Shaping a minibinder for a cyclic nucleotide-binding protein

The surface this binder covers is mostly helical, with a few strand and loop residues, and it mixes aromatic and aliphatic side chains with polar and charged ones. It belongs to a cyclic nucleotide-binding protein from Bacteroidota. The 65-residue minibinder meets it with its opening loop and its first and third helices.

Target sequence: MIAQVIAYFNSICSMPAELVADLERLVEIKELKKDDFLLKAGKISNHASWILKGLVRSFYLKDTEEITTKFLWEGATVTSVYSFYSRKPGNENIVALEDTTLAMLRFDDLQYLYKNHPVFNYIGRVITEQYLYMLEIEVYNLRKQKAEDRYQFIVKHLPDLLQRVPLKYLATYLGMNLETLSRIRAKR

Starting binder: SIKPFMEHYTFYTEPFLEIFLPGDESDDVKEARRLVKEFKASKDEKEQYEIFKKIIKVFEKVIHQ

This is the structural model for those sequences.
């Protein structure tokens, strides 16, 4: 389990033995059952995480309505950016939609690794920049005028997501009602 | 297997190039598009790994130009 995330980091840039040893000591494995929360609104997010297996949903509440902001699956970095970096409670919930296995680094351990290992700073920058591009793509899709165009983006680039995510959460992510989504999906 | 990580990275590289650089014909952007296509066509994880390392390096040039 830990070896998988270490191999991923090494694929970005070869890591010295000292860095590998620190990662083996500091990386924690967490198992979530379907419907378990990785993070609840009002709690501080203490870890940067990588999904080894499974699927999570990020959402917040607007009054009583759930607003789904992200779906994340194998290979994804998972963090609640505001809460993780500010060290303060946020409004984000992160919940497993499947049995999920995460490799995790505590905030302070991440800072230690950045301070003591120049190579890990490069690896962290590459991962962080990729996360920024994911967010830019999300923003681009939110600005589309039609929810159907947001759906077609998923069909083109994320077809496997359509099979894994319950339609009700996909509808909240796309900003359309469930009946509309059902009709659009049935045509294709 | 790190295949899911390589796929996740490559997944977001492809739409980024399509959305934000659709007509860019610079050498680095053309190379990035080619490498993404080669990664997606490959069935061998060891081959994918070598392509992936090249994708990271060329995409860094694309975003820092």
């Amino acid at each position: 389990m830990i070896a998988q995330v270490i191999a991923y980091f090494n694929s970005i840039c070869s890591m010295p033995a000292e860095l590998v040893a620190d990662l083996e000591r500091l990386v924690e494995i967490k198992e979530l059952k379907k419907d378990d929360f990785l993070l609840k609104a009002g709690k501080i997010s203490n870890h940067a995480s990588w999904i080894l297996k499974g699927l999570v949903r990020s959402f917040y509440l607007k009054d009583t309505e759930e607003i789904t902001t992200k779906f994340l699956w194998e290979g994804a970095t998972v963090t609640s950016v505001y809460s993780f970096y500010s060290r303060k409670p946020g409004n984000e919930n992160i919940v497993a939609l499947e049995d999920t296995t995460l490799a995790m680094l505590r905030f302070d351990d991440l800072q230690y690794l950045y301070k003591n290992h120049p190579v890990f700073n490069y690896i962290g920058r590459v991962i962080t920049e990729q996360y920024l591009y994911m967010l830019e793509i999300e923003v681009y899709n939110l600005r589309k005028q039609k929810a159907e165009d947001r759906y077609q983006f998923i069909v083109k680039h994320l077809p496997d997501l359509l099979q894994r995510v319950p339609l009700k959460y996909l509808a909240t992510y796309l900003g359309m009602n469930l009946e509309t989504l059902s009709r659009i999906r049935a045509k294709r | 297997s790190i295949k899911p990580f390589m796929e996740h990275y490559t997944f977001y590289t492809e739409p980024f190039l399509e959305i934000f650089l659709p007509g860019d014909e610079s050498d680095d952007v053309k190379e990035a598009r080619r490498l993404v296509k080669e990664f997606k066509a490959s069935k061998d994880e060891k081959e994918q790994y070598e392509i992936f390392k090249k994708i990271i390096k060329v995409f860094e040039k694309v975003i820092h130009q």

All structures and effects described here come from computation, not from experiment. Each mutant is made from the running best, initially the starting binder, and compared with it.

1. Binder Tyr12, in the first helix, rests against target Met134. What does Tyr12 to His do? Prediction: Computed binding is about the same, and tyrosine stays. Histidine also reaches Met134, so the smaller ring seems an adequate substitute.

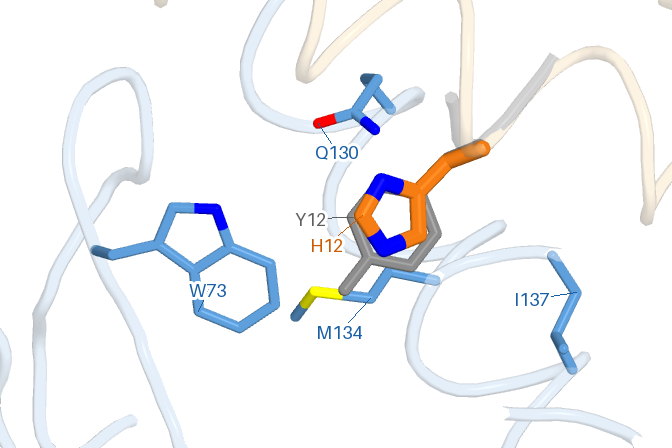
Binder Tyr12 to His, with the old side chain gray, the new one orange, and target Trp73, Gln130, Met134 and Ile137 blue. Each close-up shows one of several predicted models, with close polar atoms joined by dashes; some don't hold up in repeat predictions, and the text doesn't count them.

2. In the same helix, binder Phe5 sits among target Gln4, Tyr8, Trp50, Leu52 and Gly75. How does Phe5 to Met fare? Prediction: The mutant is predicted to bind more weakly. Methionine loses Gln4 and Trp50, and several contacts shift elsewhere. A flexible chain probably fills this partly aromatic site less well than a broad ring.

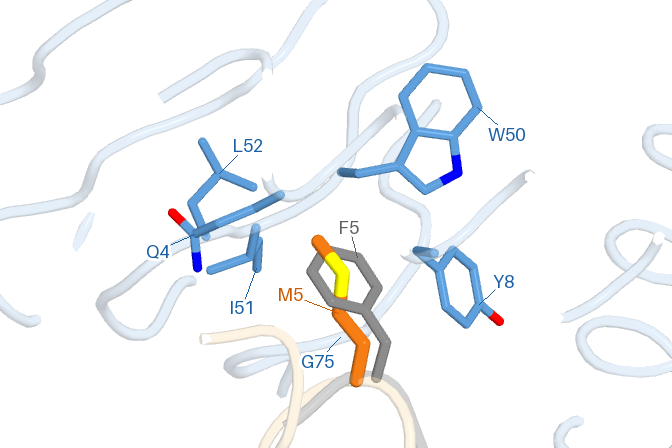
Binder Phe5 to Met, among target Gln4, Tyr8, Trp50, Leu52 and Gly75.

3. Binder Pro4, early in the first helix, touches target Glu74. What follows from Pro4 to Asp? Prediction: Computed binding goes down sharply. Aspartate still lies against Glu74, which suggests repulsion between the two negative charges.

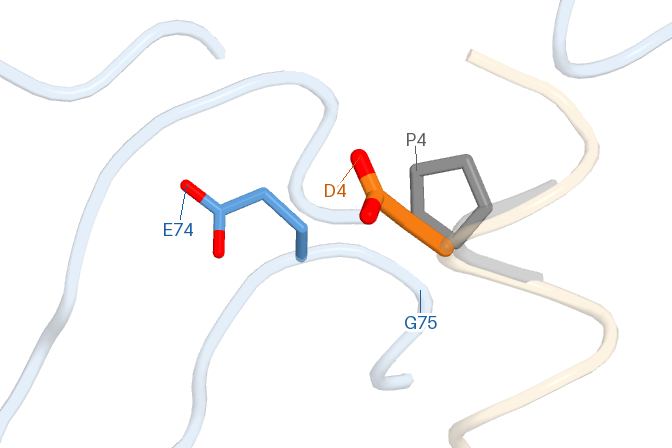
Binder Pro4 to Asp, beside target Glu74 and Gly75.

4. From the opening loop, binder Ile2 contacts target Ala7 and Tyr8. What is the effect of Ile2 to Lys? Prediction: Predicted affinity decreases. Lysine keeps only Ala7, and losses elsewhere include the backbone hydrogen bond from binder Ser1 to target Gln4. A nonpolar side chain may help seat this loop.

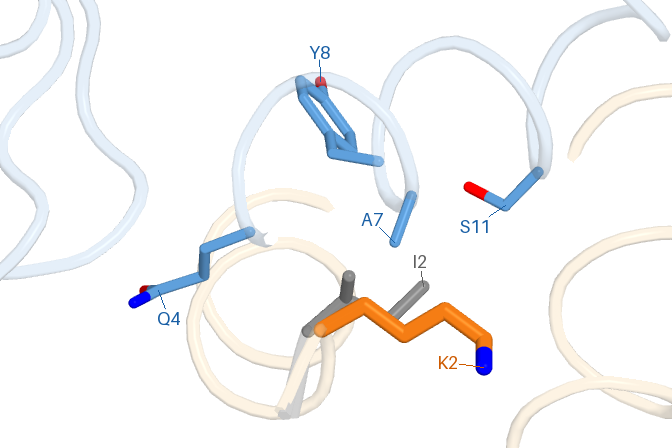
Binder Ile2 to Lys, with target Gln4, Ala7, Tyr8 and Ser11.

5. Binder His8, in the first helix, lies over target Trp73, Gly75 and Ala76. What happens with His8 to Gln? Prediction: Predicted binding is essentially unchanged, so histidine remains. Glutamine holds the same neighbours and adds a hydrogen bond to the backbone of target Glu74, with no evident benefit.

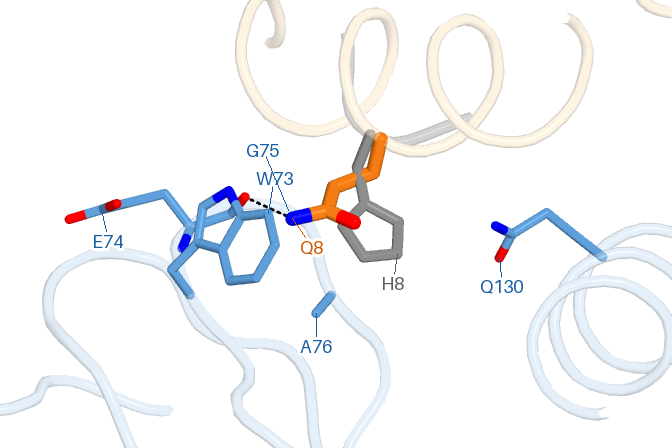
Binder His8 to Gln, with target Trp73, Glu74, Gly75 and Ala76.

6. In the third helix, binder His64 forms a hydrogen bond with target Glu129. How does His64 to Thr compare? Prediction: Computed binding holds about level, and the mutation is not kept. Threonine has no lasting contact with the target, so this bond near the binder's end appears dispensable.

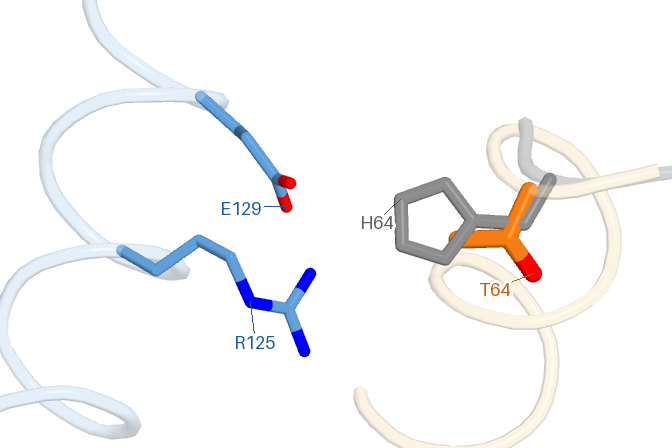
Binder His64 to Thr, with target Arg125 and Glu129.

7. The running best still has binder Tyr12 against target Met134. What does Tyr12 to Val bring? Prediction: Predicted affinity increases, and this mutant becomes the running best. Valine touches target Gln130 and Tyr133 as well as Met134. Nearby, binder Phe11 gains target Trp73, and binder Thr13 forms a hydrogen bond with Gln130. A compact side chain may let the helix settle in a way that neither the tyrosine nor the histidine ring allows.

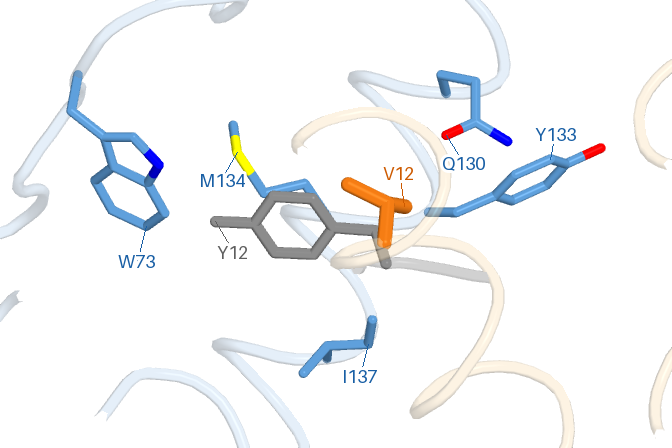
Binder Tyr12 to Val, among target Trp73, Gln130, Tyr133, Met134 and Ile137.

8. With Val12 carried forward, binder Tyr9 in the first helix leans on target Gln130. What comes of Tyr9 to Lys? Prediction: The mutant is far less likely to bind, by the model. It cannot be placed reliably on the target, so its contacts are unknown. Trading aromatic packing for a charge is one possible cause.

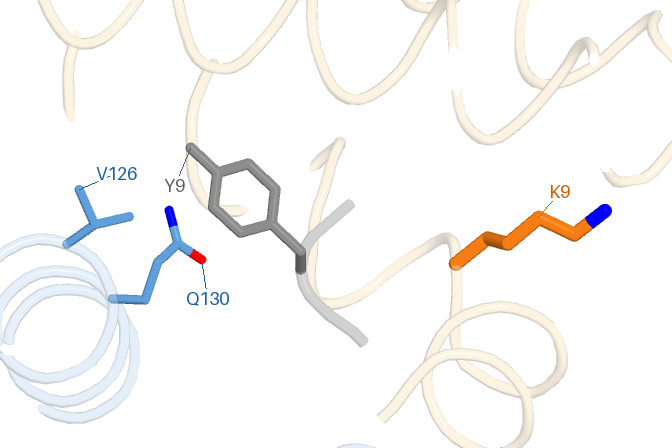
Binder Tyr9 to Lys, overlaid on the earlier design's pose, with target Val126 and Gln130.

9. Binder Phe52, in the third helix, only grazes target Tyr8 and Ser11. How does Phe52 to Ala turn out? Prediction: Predicted binding is greatly reduced. Alanine makes no stable contact, and binder Ser1, Ile2 and His8 each lose an interaction with the target. The ring may brace the binder's own structure, holding those residues in position.

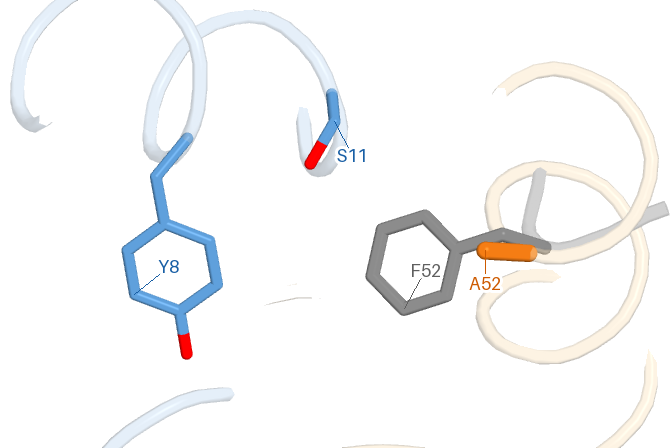
Binder Phe52 to Ala, with target Tyr8 and Ser11.

10. Binder Glu14, in the first helix, brushes target His157. What does Glu14 to Leu do? Prediction: Computed binding goes down. Leucine finds no steady partner on the target, but the loss of so faint a contact does little to explain the result.

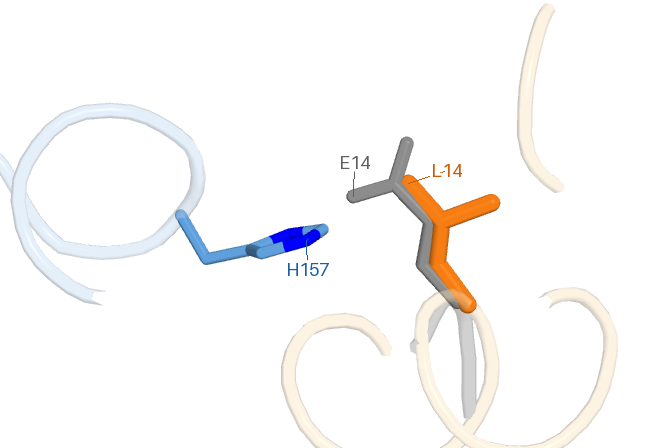
Binder Glu14 to Leu, with target His157.

11. Further along that helix, binder Ile19 nestles against target Ile137 and Tyr140. Where does Ile19 to Asn lead? Prediction: The mutant is predicted to bind much more weakly. Asparagine holds neither contact, probably because its polar amide is a poor match for this hydrophobic patch.

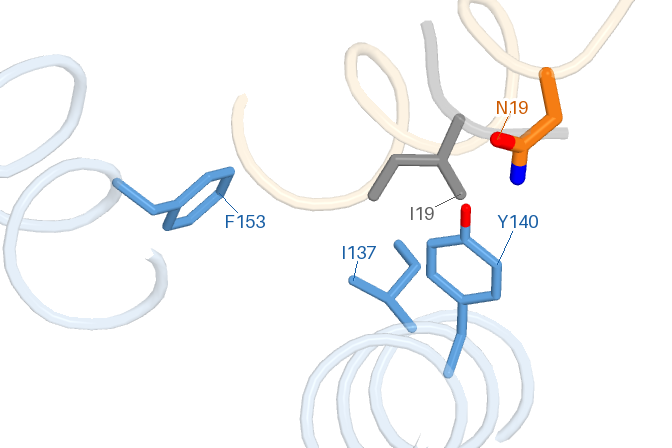
Binder Ile19 to Asn, with target Ile137, Tyr140 and Phe153.

12. Next door, binder Glu18 makes a salt bridge with target Lys156. How does Glu18 to Ile fare? Prediction: Predicted affinity decreases. Isoleucine cannot pair with the lysine and offers no steady packing in exchange, which suggests that the charge pair contributes.

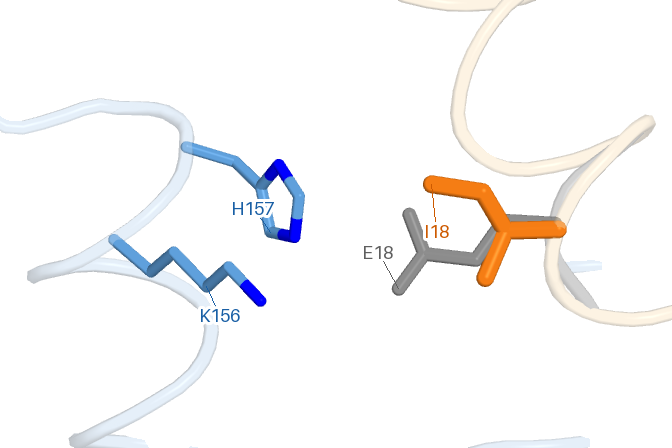
Binder Glu18 to Ile, with target Lys156 and His157.

13. Back in the loop, binder Ile2 still touches target Ala7 and Tyr8. What about Ile2 to Gln? Prediction: Computed binding goes down steeply. Glutamine loses Tyr8, binder His8 loses target Trp73, and the hydrogen bonds from binder Ser1 and Thr13 disappear. Since both lysine and neutral glutamine do poorly here, lost hydrophobic packing is a likelier cause than charge alone.

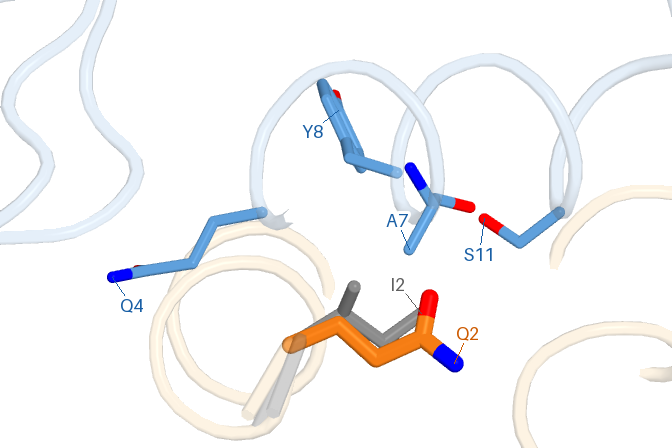
Binder Ile2 to Gln, with target Gln4, Ala7, Tyr8 and Ser11.

14. Binder Phe11, in the first helix, contacts target Trp73 and Leu158, both in loops. What results from Phe11 to Leu? Prediction: By the model, the mutant is about as likely to bind, and phenylalanine stays. Leucine only skims those residues and target His157, so close packing here seems optional.

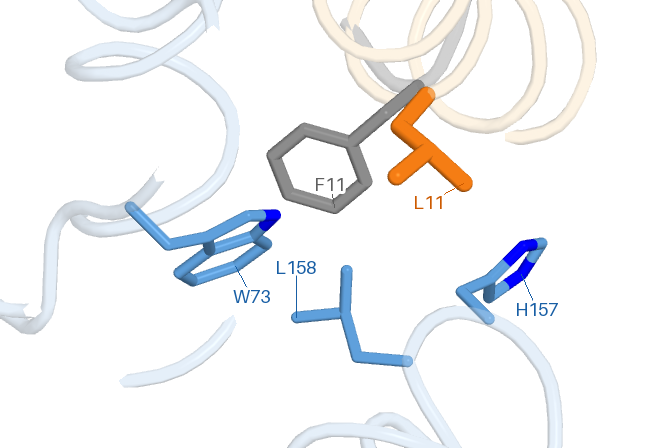
Binder Phe11 to Leu, with target Trp73, His157 and Leu158.

15. Binder Thr13, also in the first helix, is hydrogen-bonded to target Gln130. How does Thr13 to Ser compare? Prediction: Predicted binding is reduced. Serine retains a hydroxyl but makes only glancing contact with Gln130. Threonine's extra methyl group may orient the hydroxyl for bonding.

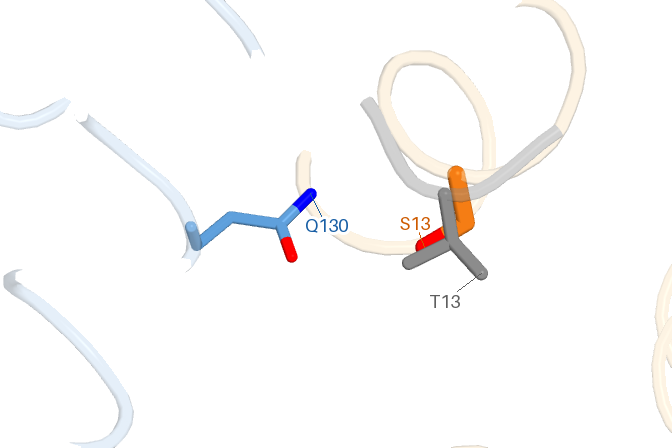
Binder Thr13 to Ser, beside target Gln130.

16. In the third helix, binder Phe59 lies against target Tyr133. What is the effect of Phe59 to Glu? Prediction: Predicted affinity hardly moves, and the running best stands. Glutamate forms a hydrogen bond with target Gln130 while binder Tyr9 gains target Val126, perhaps offsetting the lost ring contact.

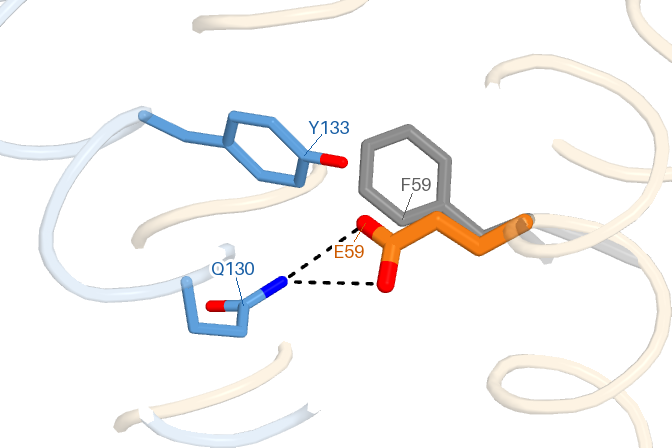
Binder Phe59 to Glu, with target Gln130 and Tyr133.

17. Binder Pro15, within the first helix, meets target Ile137, Phe153 and His157. What happens with Pro15 to Leu? Prediction: Predicted binding is improved, making this the running best. Leucine keeps Ile137 and His157 but not Phe153, while binder Ile2, Tyr9 and Phe11 gain target Gln4, Val126 and Met134, respectively. Proline lacks the backbone amide hydrogen that a helix uses, so leucine may allow a more regular helix that fits better along its length.

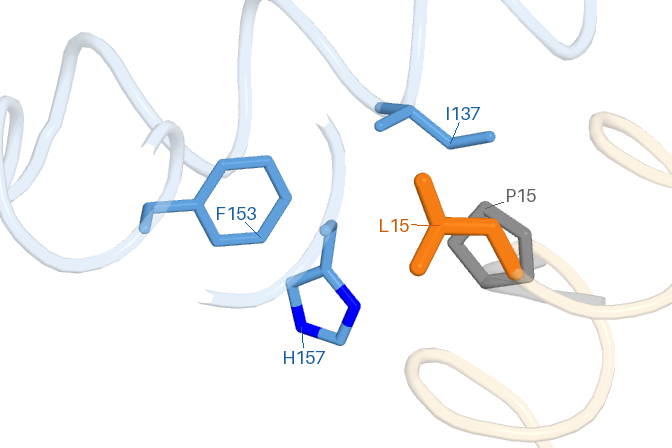
Binder Pro15 to Leu, with target Ile137, Phe153 and His157.

The overall best design carries Tyr12 to Val and Pro15 to Leu, and is predicted to bind much more tightly than the starting binder.

Final binder: SIKPFMEHYTFVTELFLEIFLPGDESDDVKEARRLVKEFKASKDEKEQYEIFKKIIKVFEKVIHQ

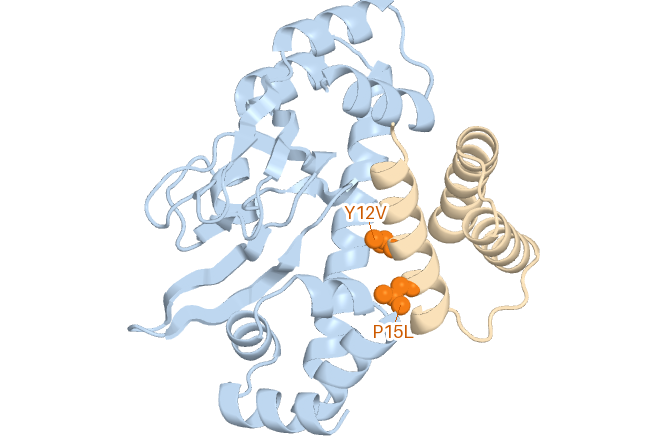
The whole final complex, with the target pale blue, the binder pale orange and the side chains that differ from the start as orange spheres.

For this target, the predictions favor an interface carried mainly by the binder's opening loop and first helix. Nonpolar side chains do much of the work: binder Ile2 against target Tyr8, the ring of binder Phe5 by target Trp50, and binder Ile19 on target Ile137 and Tyr140. The model also prefers compact valine at binder position 12, leucine over proline at 15, and the aromatic rings at 9 and 52, even though the latter has little direct contact. The favored polar pairings are binder Thr13 with target Gln130 and binder Glu18 with target Lys156.

Binder positions 8, 11, 59 and 64 each tolerate the one alternative tried. The predictions argue against polar side chains at binder positions 2 and 19, an acid at 4 facing target Glu74, lysine at 9, a very small residue at 52, and hydrophobic replacements for the glutamates at 14 and 18.